Client: The target is a cytosolic fatty-acid binding proteins domain-containing protein from Pieridae.

Target sequence: MDFLGKIYKLDRSENFEEFLASLNLPEDKIAQIKIKTSQTLTKEGDNYVLTTILPDGKKEMKFQSGVEFDEKVSPEVTAKTTFTVSGNKVTQKQTFDDGKTINYVREFTADTLKVTLTSSFWDGTAVRYYVAE

Starting nanobody, numbered sequentially along the chain: QVQLVESGGGLVQAGGSLRLSCAASGITVSKYYMAWYRQDPGKQRALVARISDDGRIKYDDSVKGRFTISRDNAKNTVHLQMNSLKPEDTAVYYCNARTFLFLASYWGQGTQVTVSS

Folding the sequences together gives this model.
Amino acid sequence: MDFLGKIYKLDRSENFEEFLASLNLPEDKIAQIKIKTSQTLTKEGDNYVLTTILPDGKKEMKFQSGVEFDEKVSPEVTAKTTFTVSGNKVTQKQTFDDGKTINYVREFTADTLKVTLTSSFWDGTAVRYYVAE
Amino acid sequence: QVQLVESGGGLVQAGGSLRLSCAASGITVSKYYMAWYRQDPGKQRALVARISDDGRIKYDDSVKGRFTISRDNAKNTVHLQMNSLKPEDTAVYYCNARTFLFLASYWGQGTQVTVSS
Repeated sequence: MDFLGKIYKLDRSENFEEFLASLNLPEDKIAQIKIKTSQTLTKEGDNYVLTTILPDGKKEMKFQSGVEFDEKVSPEVTAKTTFTVSGNKVTQKQTFDDGKTINYVREFTADTLKVTLTSSFWDGTAVRYYVAE
Repeated sequence: QVQLVESGGGLVQAGGSLRLSCAASGITVSKYYMAWYRQDPGKQRALVARISDDGRIKYDDSVKGRFTISRDNAKNTVHLQMNSLKPEDTAVYYCNARTFLFLASYWGQGTQVTVSS
């Protein structure tokens, strides 16, 4: 797996602002969420770690493929989350306590990461494109 | 400038009723998770009732069958009808508005409810 351990930096997005608007956020909160991030996926035995790299820190999420866990999305929000790893494709499904869902499809290559985002509450599709450093 | 203004609190005898109101400005209540929380002295705020943006409702078990949350989209308000009140319902009640992922969350100033035996 030649994509493990590489850092993929956000390059551009499609329809991401429409997805953010579907969350009914004030305009100033939307601007804060647009901060450029990077992602890296590592593997330790059967455990994966997805790391989101922020300007001022890191967030790590540890998981096993196909095993549901409680993901802390924020201090007050927990999702039931399952990642599935199949070759270079990593899917993530989040289910929230009100029944809403968000789905992410991550497709890695040696040079790129494409993240496709869909949900139960918005009928569009958002895509975020990352480039390996 | 999001503002939530609670009203309708006061002193009531056990077995009585109160109707709390939360007037919202700066947001549209039908697009937010609207909730009532209570706070006892020295404790964290606890959820009493919530209505989600799609209309799903959740109650704390202690108030099921006695309290009803509702929303009035035309007046941009949320209500808590409190029936069969008990002394243990005495608390400060807060209106809360939040987005789906708690990416924004707003609180009112609170309204005192006191239930005498």

Consultant: All the structures and binding effects here come from computation, not measurement.

Client: Is Y33W, in the binder's CDR1, a gain or a loss for binding?

Consultant: Seemingly a loss, by prediction. Neither the starting design nor this variant has a reliable position on the target, so contacts cannot explain it.

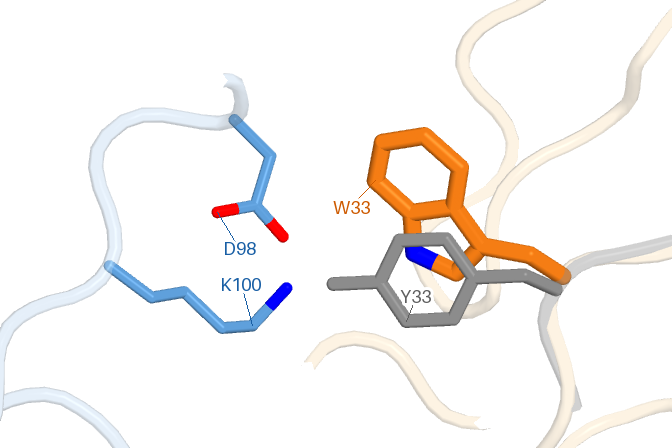
Y33W near target Asp98 and Lys100, with the old side chain gray, the new one orange and target residues blue. Only one of the repeated predictions is pictured each time, with dashes for its possible hydrogen bonds; the text counts only contacts that most of the models share.

Client: Y32R, next door: keep or toss?

Consultant: Toss; predicted binding worsens. With a positive charge replacing the ring, the binder's placement remains uncertain.

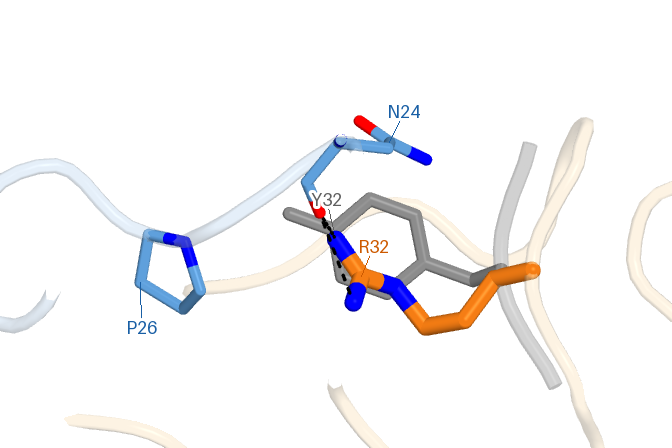
Y32R with target Asn24 and Pro26.

Client: What is the expected outcome of F100W, in CDR3?

Consultant: Probably diminished binding. The larger ring brings no dependable binding mode.

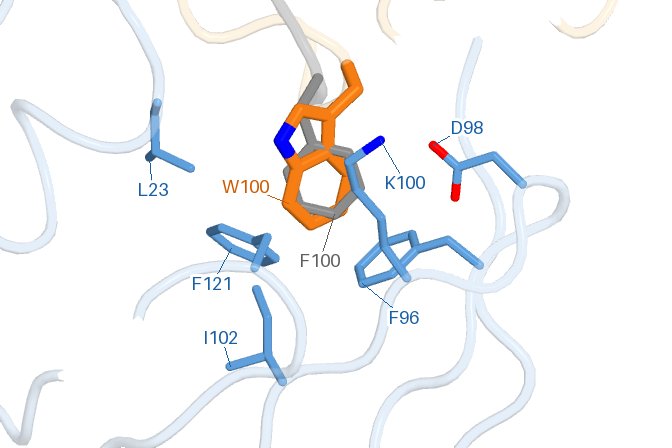
F100W with target residues including Leu23, Phe96 and Phe121.

Client: I only have budget for variants that improve binding. Does F100D qualify?

Consultant: It doesn't; computed binding goes down. A small acid here also leaves the complex unsettled.

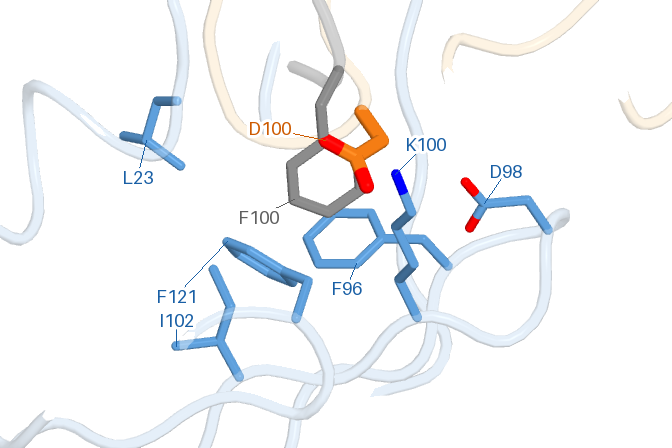
F100D with target residues including Phe96, Asp98 and Lys100.

Client: Does T99W, also in CDR3, bind more tightly than the starting design?

Consultant: No; modelled binding is weaker, with no trustworthy structure to show why.

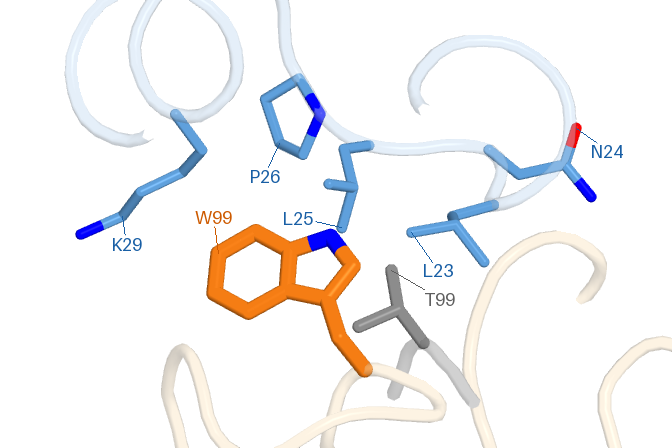
T99W with target Leu23 through Pro26 and Lys29.

Client: Would you call Y33R a gain or a loss?

Consultant: A predicted loss, again without a clear placement. Both arginine and tryptophan fare worse than tyrosine here.

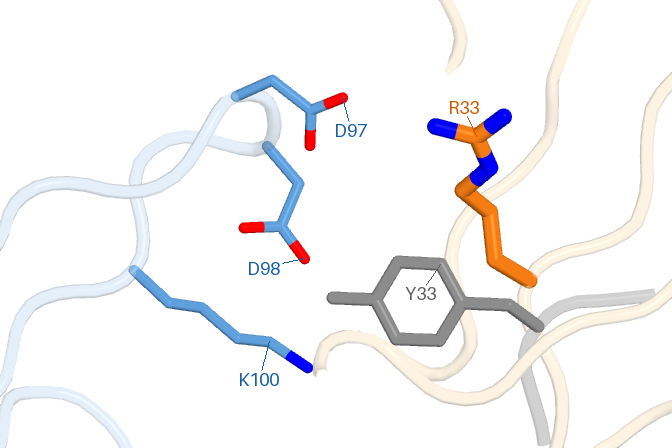
Y33R with target Asp97, Asp98 and Lys100.

Client: Keep or toss D53Y, which trades a CDR2 acid for a ring?

Consultant: Toss; binding is expected to worsen. The geometry stays uncertain, and the starting design stands.

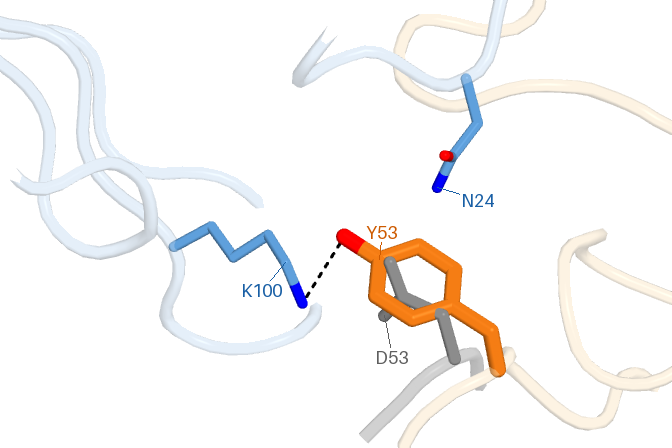
D53Y with target Asn24 and Lys100.

Client: What should I expect from F100K?

Consultant: Probably improved binding, making this the best design so far. The model now places the binder convincingly. Its new lysine hydrogen-bonds to the backbone of target Ser22 and lies against target Lys100 and Phe121. Since phenylalanine, tryptophan and aspartate all do worse, I infer that the site suits a flexible hydrocarbon stem better than a ring or a short acid.

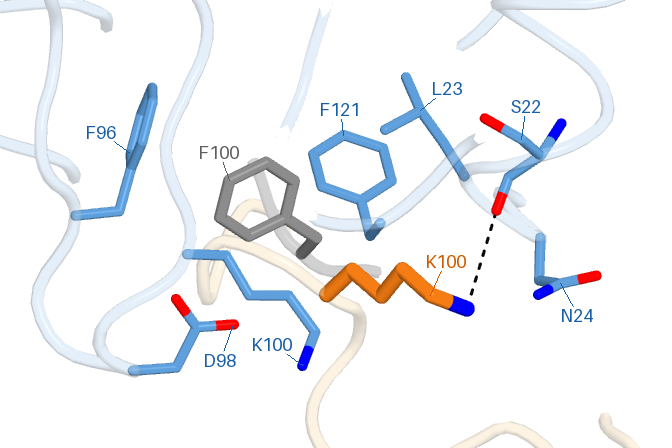
F100K with target residues including Ser22, Lys100 and Phe121.

Client: Binder Ala104, in CDR3, only grazes target Lys29. Does A104L earn a place in my budget?

Consultant: It doesn't; predicted binding falls below that of F100K alone. Leucine reaches target Leu25, Pro26 and Lys29, and the backbone of binder Lys31 gains a hydrogen bond to target Asn24. These added contacts don't explain the loss, and they show that touching more need not help.

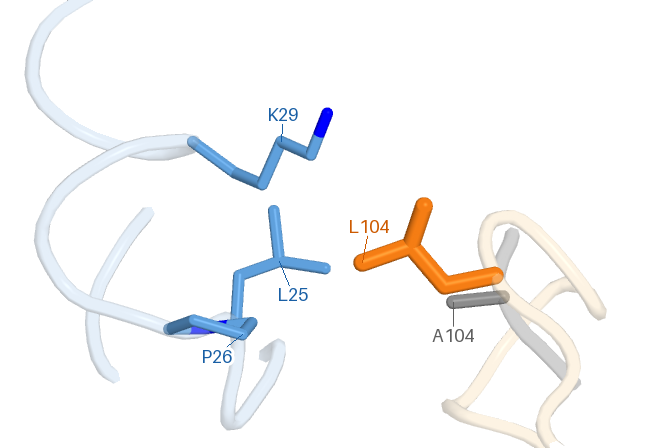
A104L with target Leu25, Pro26 and Lys29.

Client: CDR3's Leu101 nestles against target Leu23, Phe96 and Phe121, and its backbone hydrogen-bonds to target Asp98. Does L101H bind more tightly than the best design so far?

Consultant: No; computed binding is far weaker, and the binder loses its defined position. Polar histidine is probably a poor match for that greasy patch.

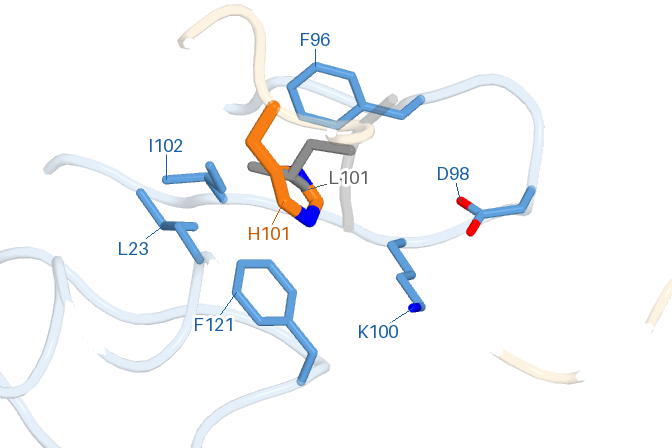
L101H with target residues including Leu23, Phe96 and Phe121.

Client: Binder Tyr32 rests on target Asn24 and hydrogen-bonds to its backbone. Is Y32D a gain or a loss?

Consultant: Seemingly neither; the prediction is a wash, so tyrosine stays. Aspartate also hydrogen-bonds to target Asn24, which may make up for the missing ring.

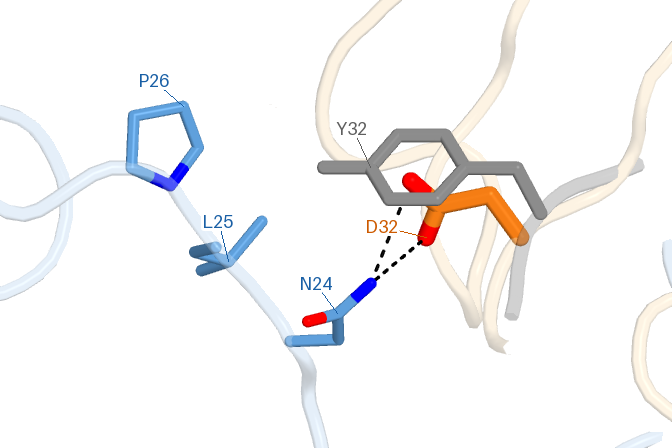
Y32D with target Asn24, Leu25 and Pro26.

Client: Binder Asp53 now forms a salt bridge with target Lys100. D53Y on this background: keep or toss?

Consultant: Toss; predicted binding worsens sharply, and no reliable arrangement survives. Neutral tyrosine cannot replace that charge pairing, and its bulk may add to the cost.

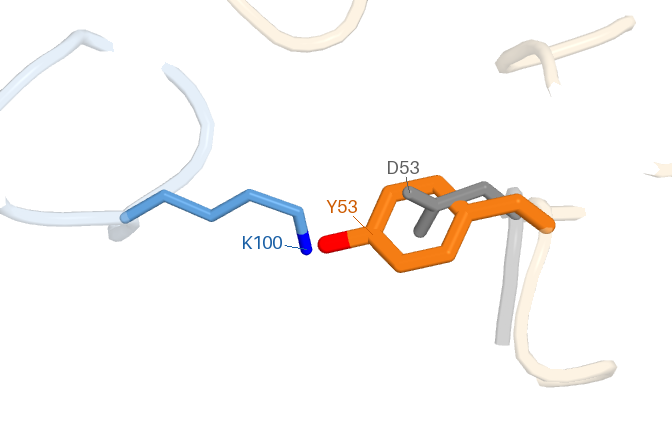
D53Y laid onto the earlier design's pose, with target Lys100.

Client: CDR3's Phe102 lies against target Asp97 and Asp98. What is the expected outcome of F102D?

Consultant: Probably much improved binding, so F100K/F102D becomes the best design so far. The aspartate hydrogen-bonds to target Ser74 and contacts both it and Val77, although it sits near the like charge of target Glu76.

Elsewhere, binder Arg50 gains a salt bridge to target Asp97, binder Ser52 a hydrogen bond to target Asp98, and the binder's framework Tyr37 a contact with target Glu76. Binder Leu101 loses its backbone bond to target Asp98 and its contact with Phe121, while binder Leu103 leaves target Val77. The interface appears to rearrange: removing a greasy ring from the target's acidic loop may let CDR2 supply better partners.

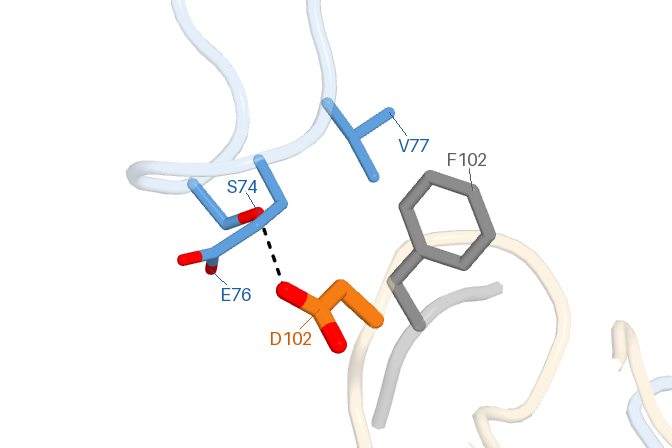
F102D with target Ser74, Glu76 and Val77, the old binder laid onto the new pose.

Client: Binder Lys100 still bonds to the backbone of target Ser22, and touches target Leu23, Lys100 and Phe121. Does K100L qualify for my budget?

Consultant: It qualifies; modelled binding goes up, and the swap carries forward. Leucine gives up the hydrogen bond, keeps the other contacts and adds target Phe96. Binder Leu101 now reaches target Val73, while binder Ser52 loses its bond to target Asp98.

Lysine's hydrocarbon stem was probably its useful part. Leucine offers similar packing without a positive charge beside target Lys100. Shape seems to matter too, since phenylalanine and tryptophan are also hydrophobic yet trailed lysine on the starting background.

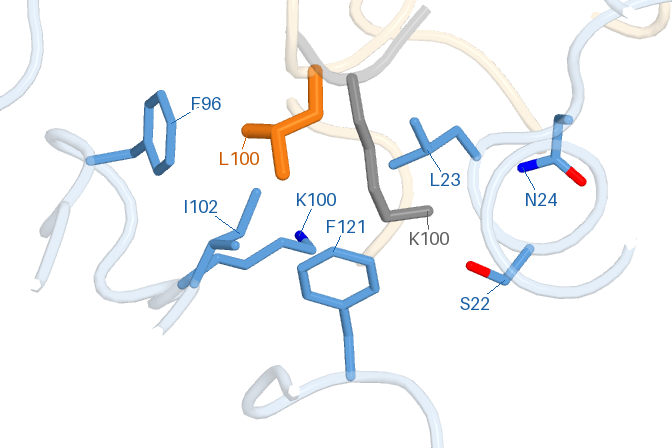
K100L with target residues including Leu23, Phe96, Lys100 and Phe121.

Client: CDR3's Arg98 leans on target Val77. Does R98F bind more tightly than the best design so far?

Consultant: No; predicted binding is far weaker, and the binder can no longer be placed with confidence. That contact alone doesn't explain such a drop. Arginine may support the loop's shape or complement the acidic surface nearby.

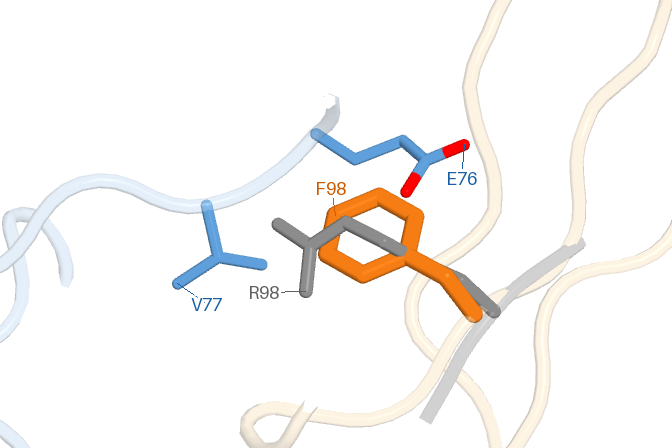
R98F with target Glu76 and Val77.

Client: CDR2's Arg56 touches target Asp98 and hydrogen-bonds to its backbone. In your view, is R56Y a gain or a loss?

Consultant: Seemingly neither; computed binding is about the same, so arginine stays. Tyrosine contacts target Asp97 and Asp98 and bonds to the backbone of Asp97. Binder Tyr37 gains a hydrogen bond to target Glu76, and binder Asp102 is no longer close to that acid. The new interactions may simply balance the old.

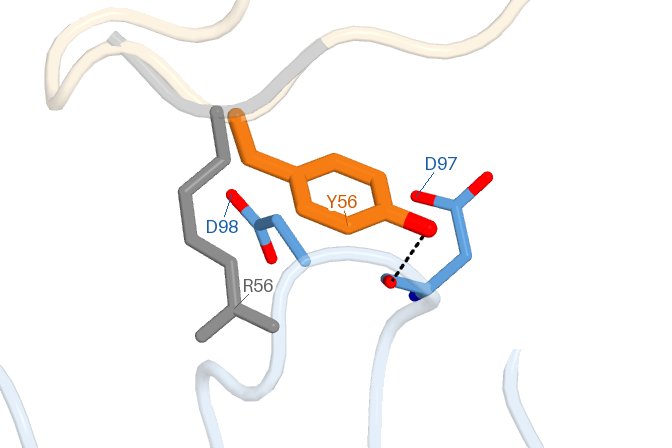
R56Y with target Asp97 and Asp98.

Client: Which design comes out best overall?

Consultant: The one carrying F100L/F102D relative to the start. It has a confidently modelled interface and is predicted to bind far better than the starting design.

Final sequence: QVQLVESGGGLVQAGGSLRLSCAASGITVSKYYMAWYRQDPGKQRALVARISDDGRIKYDDSVKGRFTISRDNAKNTVHLQMNSLKPEDTAVYYCNARTLLDLASYWGQGTQVTVSS

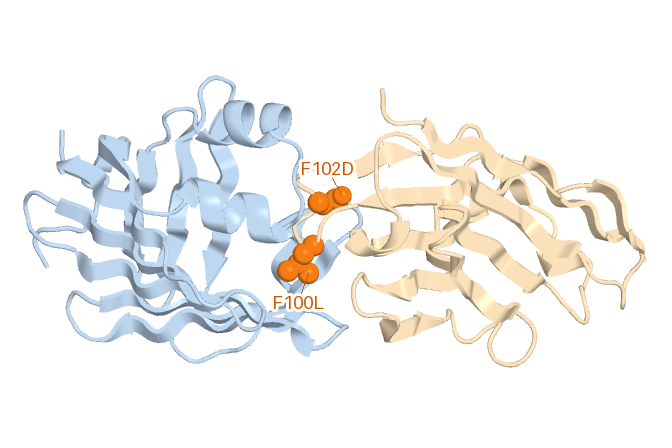
The whole final complex, with the target pale blue, the binder pale orange and the side chains changed by F100L/F102D as orange spheres.

Client: What does this target want from a binder?

Consultant: The predictions favor a hydrophobic center with polar surroundings. Leucines at binder positions 100 and 101 together cover target Leu23, Val73, Phe96, Ile102 and Phe121. At binder position 102, aspartate facing target Ser74 is favored over phenylalanine.

Around them, charges pair up: binder Asp53 and Asp54 with target Lys100, and binder Arg50 and Lys58 with target Asp97. Of those binder residues, only Asp53 is tested by a swap. The predictions also favor keeping binder Arg98, as well as binder Tyr33, which hydrogen-bonds to target Asp98 and Lys100. The binder tolerates aspartate at 32 and tyrosine at 56, each of which retains a hydrogen bond to the target.

The predictions argue against aromatic swaps at binder positions 53 and 98 through 100, aspartate at 100, histidine at 101 and leucine at 104. They also disfavor arginine at 32 or 33 and tryptophan at 33, though that evidence comes only from the uncertainly placed starting design.